# Shaping a nanobody against a CR-type domain-containing protein

The target is a CR-type domain-containing protein, and the sequence used here may represent just one of its domains. The binder is a nanobody of 121 residues. Every structure and binding effect described here is a prediction from modelled interfaces, and none has been measured.

Target sequence: MNILKVPVKFTAEDTVYTTKQTNLETECEICEGKGTIDFNNKNMRCPECHGKGKFTSNKKHYTVCEEPFIISTTKINISSDGKVNVRYKGRCGHSNYSRGTENLFFTKEEAQLKCNELNKIKILTNLEDIIVPEEFKGTTPSVDKIQERLSYYKENNKFEKYIVVNREMVLQDGYITYLLCKLLNIDYTNVIVEDQN

Starting nanobody: QVQLVESGGGLVQAGGSLRLSCAASGFTFDNFLLWWYRQAPGKEREWVAAILSVGDITWYADSVKGRFTISRDNAKNTVYLQMNSLKPEDTAVYYCNVYLFRRGGFADEYWGQGTQVTVSA

Residues are numbered sequentially along each chain, without an antibody numbering scheme.

The starting design sits against a largely helical patch of the target and its flanking loops. On one side, the nanobody's W35, framework W47 and CDR2 W59 gather around target V143. W59 also touches T140 and I146 and hydrogen bonds to the backbone of P141, where binder I57 rests too. In the middle, binder L52, V54 and F101 cover a hydrophobic surface formed by target L150, L179, L183 and L184.

The other side is more polar. Binder N31 in CDR1 hydrogen bonds to target N185, while R103 in CDR3 engages N185 and D187. Also in CDR3, F106 lies against target L150, Y153, K154 and L184.

Each step makes one or more replacements in the current lead and is compared with it.

## Step 1. Position 103

Replacing R with A at position 103 gives a design that scores far below the starting one. In CDR3, the arginine lies along target N185, hydrogen bonds to its backbone and forms a salt bridge with D187. Alanine has neither the reach nor the charge, and keeps no stable contact.

Other contacts go too: binder V54 with target L179, I57 with P141, and F106 with K154. This suggests that the arginine helps steady the whole starting pose. The starting design remains the current lead.

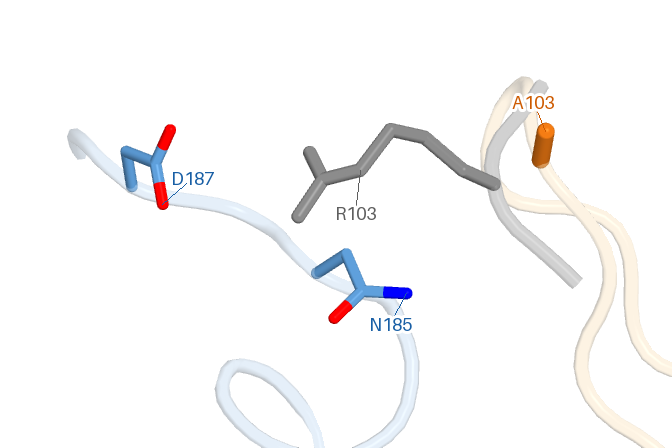
R to A at binder position 103 beside target N185 and D187, with the old side chain in gray, the new one in orange and target residues in blue. Only one of the repeated predictions is pictured each time, with dashes for its possible hydrogen bonds; the text goes by what most predictions agree on, which may be fewer bonds.

## Step 2. Positions 32, 103 and 106

This step combines F to L at position 32, R to Q at position 103 and F to L at position 106, and the result is a much poorer predicted binder. Position 32 in CDR1 only grazes target L183 with either side chain. The neutral glutamine at 103 keeps none of the arginine's contacts with N185 and D187.

At 106, the smaller leucine leaves the surface the phenyl ring covered and merely brushes target N157. Binder V54 also loses L183. Either CDR3 change could be costly, but their effects cannot be separated, and all three replacements are dropped.

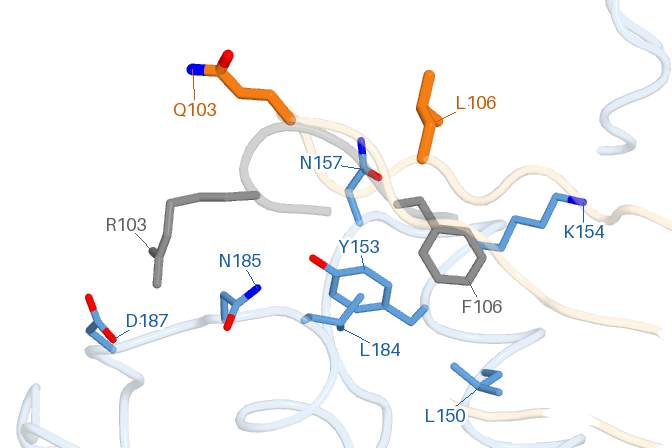
F to L at position 106 and R to Q at position 103, shown with target L150, Y153, K154, N157, L184, N185 and D187.

## Step 3. Positions 52, 54 and 59

With L to Y at position 52, V to L at position 54 and W to F at position 59, the design scores well below the current lead. The model cannot place it reliably, so only the old contacts can guide us.

All three positions are in CDR2. Binder L52 and V54 fit against target L179 and L183, where larger side chains might crowd the surface. Phenylalanine at 59 lacks the indole NH that can donate a hydrogen bond to the P141 backbone. Any of these could contribute, and none is carried forward.

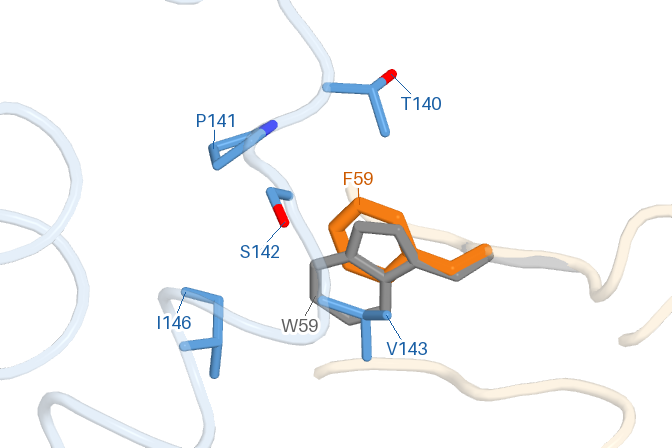
W to F at position 59, with the variant overlaid on the earlier pose near target T140, P141, S142, V143 and I146.

## Step 4. Positions 31, 32 and 58

Next come N to I at position 31, F to L at position 32 and T to V at position 58, which together make a far poorer predicted binder. No dependable pose emerges.

Binder F32 and T58 had only glancing contact with target L183 and T140, respectively. N31 both rested on L183 and hydrogen bonded to N185, a bond that an isoleucine side chain cannot make. That makes position 31 a plausible cause, though this step does not isolate it. The current lead stands.

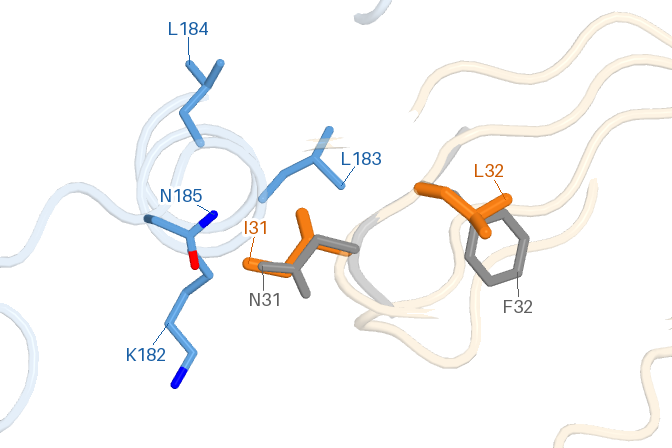
N to I at position 31 and F to L at position 32, superimposed on the earlier pose beside target K182, L183, L184 and N185.

## Step 5. Position 31

On its own, N to P at position 31 scores far below the current lead. Its placement on the target is again uncertain. Proline removes the side-chain amide suited to target N185, and it also restricts the CDR1 backbone. The drop could reflect the lost hydrogen bond, a distorted loop or both. The asparagine stays.

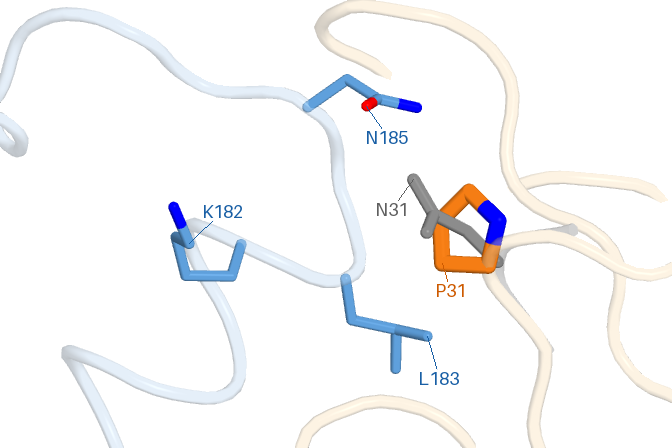
N to P at position 31, with target K182, L183 and N185.

## Step 6. Position 103

Changing R to P at position 103 yields a much poorer predicted binder. There is no trustworthy pose from which to read new contacts. Proline cannot supply the arginine's salt bridge to target D187 or its side-chain hydrogen bonding. As with alanine, the inference is that the starting design leans heavily on this arginine, which is retained.

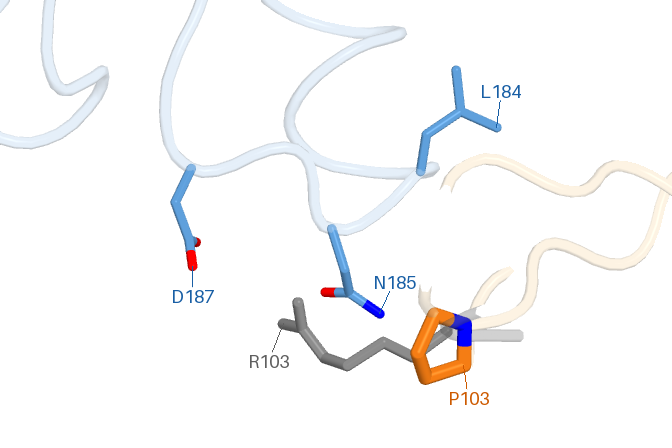
R to P at position 103, near target L184, N185 and D187.

## Step 7. Position 99

The replacement of Y with E at position 99 scores above the current lead. The tyrosine in CDR3 had no persistent contact with the target, whereas glutamate forms a salt bridge with K154. A carboxylate is a natural partner for this lysine at the edge of the hydrophobic patch.

The backbone of binder F101 also gains a hydrogen bond to target N185, while I57 loses P141 and F106 loses K154. The new polar interactions appear to outweigh the lost packing. This design becomes the current lead.

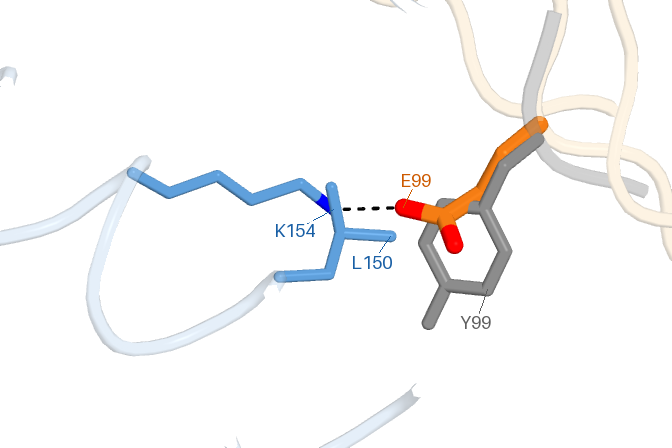
Y to E at position 99, with target L150 and K154.

## Step 8. Position 55

Putting E in place of G at position 55 makes a better predicted binder. The glycine in CDR2 had no regular partner, and the glutamate only skims target Y175, L179 and K182. Meanwhile, the F101 backbone hydrogen bond to N185 disappears.

These contacts do not readily explain the gain. A negative charge near target K182 may be favorable, but no salt bridge is seen. The current lead now carries both E55 and E99.

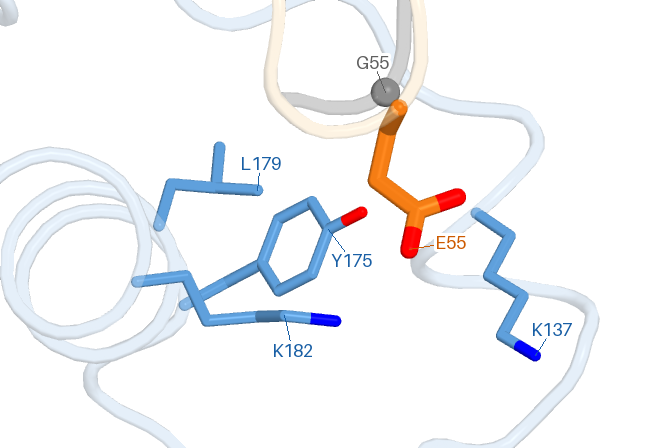
G to E at position 55, among target K137, Y175, L179 and K182.

## Step 9. Position 101

With F to M at position 101, the design scores below the current lead. The phenyl ring in CDR3 spans target L150, L183 and L184. Methionine keeps L150 and L184 but loses L183, and binder R103 no longer lies against N185. A broad, rigid ring probably covers this leucine surface better than a slender, flexible chain. F101 is kept.

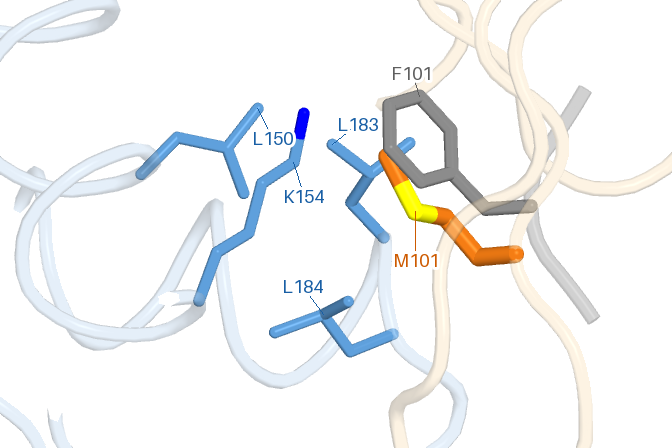
F to M at position 101, facing target L150, K154, L183 and L184.

## Step 10. Position 103

R to P at position 103, now made alongside E55 and E99, scores about level with the current lead. Proline gives up the salt bridge to target D187 but still rests against N185, and the F101 backbone regains its hydrogen bond to N185.

The same replacement was very costly in step 6. Perhaps the added glutamates secure the pose enough to make the arginine less important, with the backbone bond offering some compensation. With no gain, the current lead keeps R103.

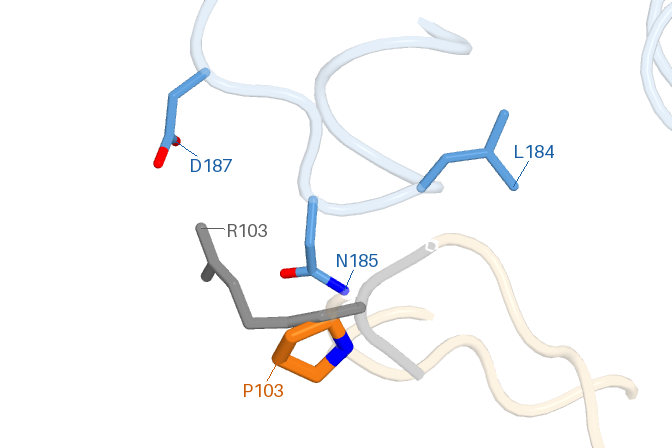
R to P at position 103, shown against target L184, N185 and D187.

## Step 11. Positions 30, 52 and 100

Together, D to S at position 30, L to M at position 52 and L to V at position 100 produce a better predicted binder. Positions 30 and 100 have no lasting target contact before or after. At 52, leucine in the current lead reaches only target L183, while the more flexible methionine reaches both L179 and L183.

Binder N31 gains hydrogen bonds to the backbone of target K182 and L183, and the F101 backbone bonds to N185. In exchange, W59 loses T140 and F101 loses L150. The interface seems to have settled slightly differently, and no single replacement can take the credit. All three enter the current lead.

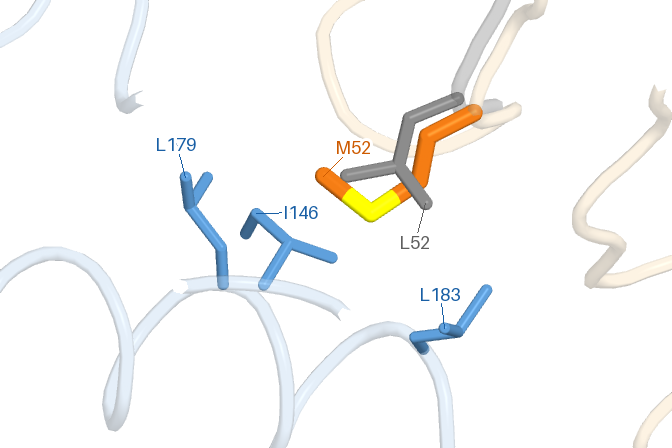
L to M at position 52, with target I146, L179 and L183.

## Step 12. Positions 32, 33 and 103

This step makes F to S at position 32, L to S at position 33 and R to N at position 103, and it scores far below the current lead. The model finds no convincing pose.

Binder F32 and L33 made only light contact with the target's leucine surface, but they may support the shape of CDR1 in ways that small, polar serines cannot. Asparagine at 103 cannot form the D187 salt bridge, although step 10 suggests that this loss alone can be tolerated. The cause remains unresolved, and the set is discarded.

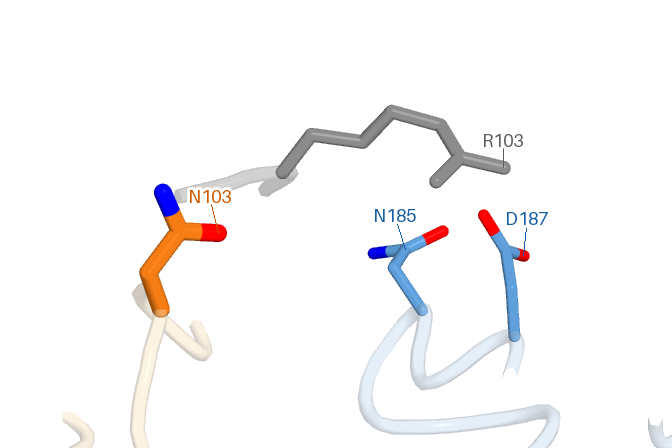
R to N at position 103, with the variant placed on the earlier pose beside target N185 and D187.

## Step 13. Position 99

Changing E back to Y at position 99 gives a poorer predicted binder. The salt bridge to target K154 vanishes, and tyrosine again finds no stable partner. This mirrors step 7 in a different background and supports the idea that the charge pair itself helps. E99 stays.

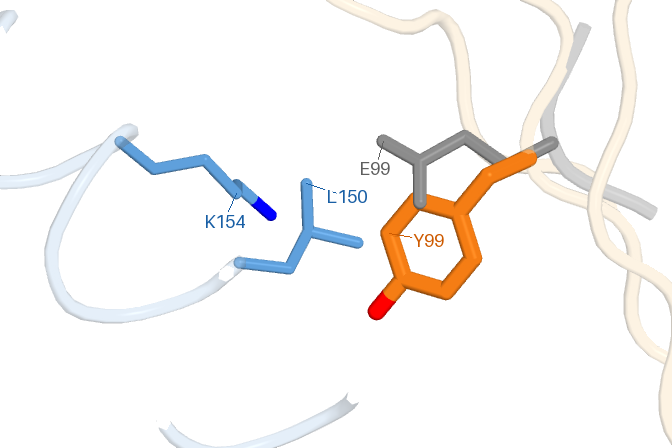
E to Y at position 99, near target L150 and K154.

## Step 14. Position 59

The W to V replacement at position 59 scores far below the current lead. Tryptophan covers target V143 and I146 and hydrogen bonds to the P141 backbone. Valine touches T140 and V143 but loses I146 and the hydrogen bond.

Binder M52 picks up I146 and I57 picks up P141, apparently without making up the difference. This site seems to favor the indole's combination of a large surface and a hydrogen bond donor. W59 remains.

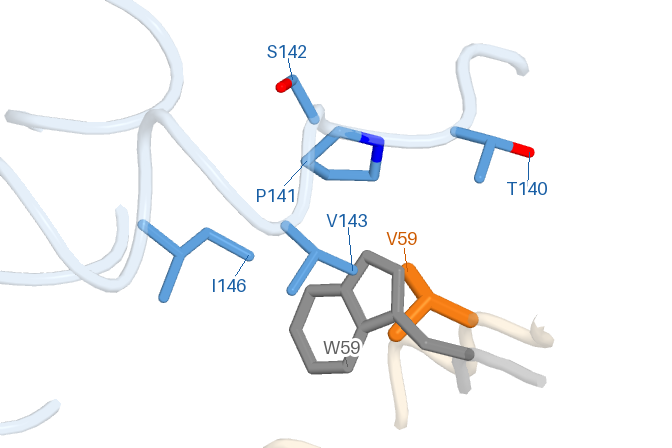
W to V at position 59, with target T140, P141, S142, V143 and I146.

## Step 15. Position 31

Exchanging N for Y at position 31 makes a poorer predicted binder. The asparagine rests on target L183 and hydrogen bonds to N185 and to the backbone of K182 and L183. Tyrosine merely lies against N185. As the proline result also suggests, a compact amide probably suits these polar groups better than a ring does. The current lead is unchanged.

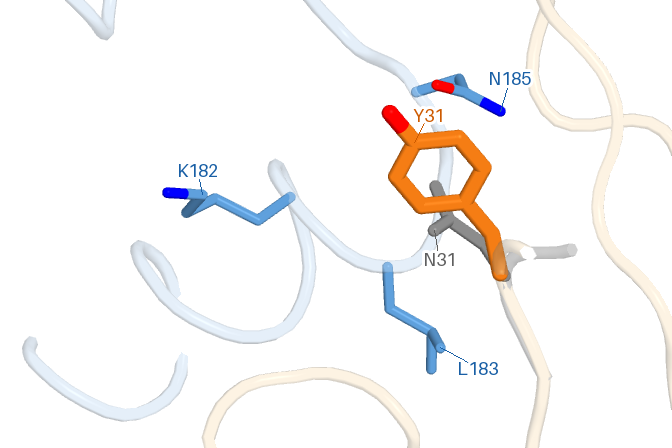
N to Y at position 31, beside target K182, L183 and N185.

## The resulting design

The best design is the one from step 11. It scores far above the start and has a confidently modelled interface. It carries D to S at position 30, L to M at position 52, G to E at position 55, Y to E at position 99 and L to V at position 100.

Final nanobody: QVQLVESGGGLVQAGGSLRLSCAASGFTFSNFLLWWYRQAPGKEREWVAAIMSVEDITWYADSVKGRFTISRDNAKNTVYLQMNSLKPEDTAVYYCNVEVFRRGGFADEYWGQGTQVTVSA

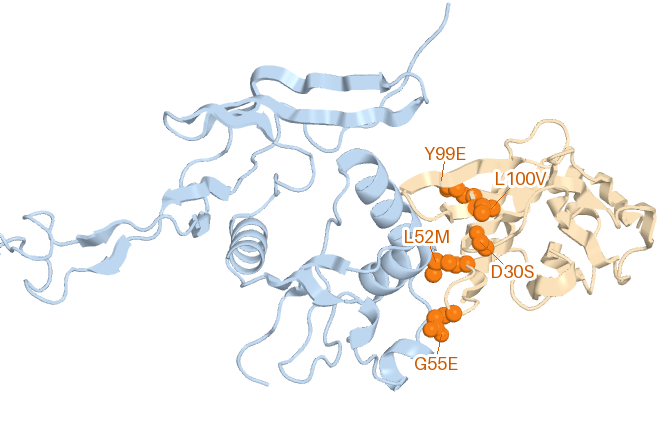
The whole final complex, with the target in pale blue, the binder in pale orange and side chains that differ from the start as orange spheres.

## What this target wants from a binder

The predictions favor a hydrophobic center with well-matched polar groups around it. Binder W59 covers target V143 and I146 while bonding to the P141 backbone. W35 and W47 also meet V143, though neither was varied. Target L179, L183 and L184 are covered by nonpolar side chains at binder positions 52, 54 and 57 and by an aromatic ring at 101.

Around that center, the models prefer a small amide at binder position 31 for target N185 and the nearby backbone, and a glutamate at 99 for target K154. Glutamate at 55 also helps, for less clear reasons. Arginine at 103 pairs with target D187 and matters greatly in the starting design, although proline does about as well once both glutamates are present.

The predictions argue against shrinking W59 to valine, trading the F101 ring for methionine, putting proline or tyrosine at 31, or removing the charge at 99. They also counsel caution with combined changes in CDR1 or CDR2, several of which left the nanobody without a reliable pose.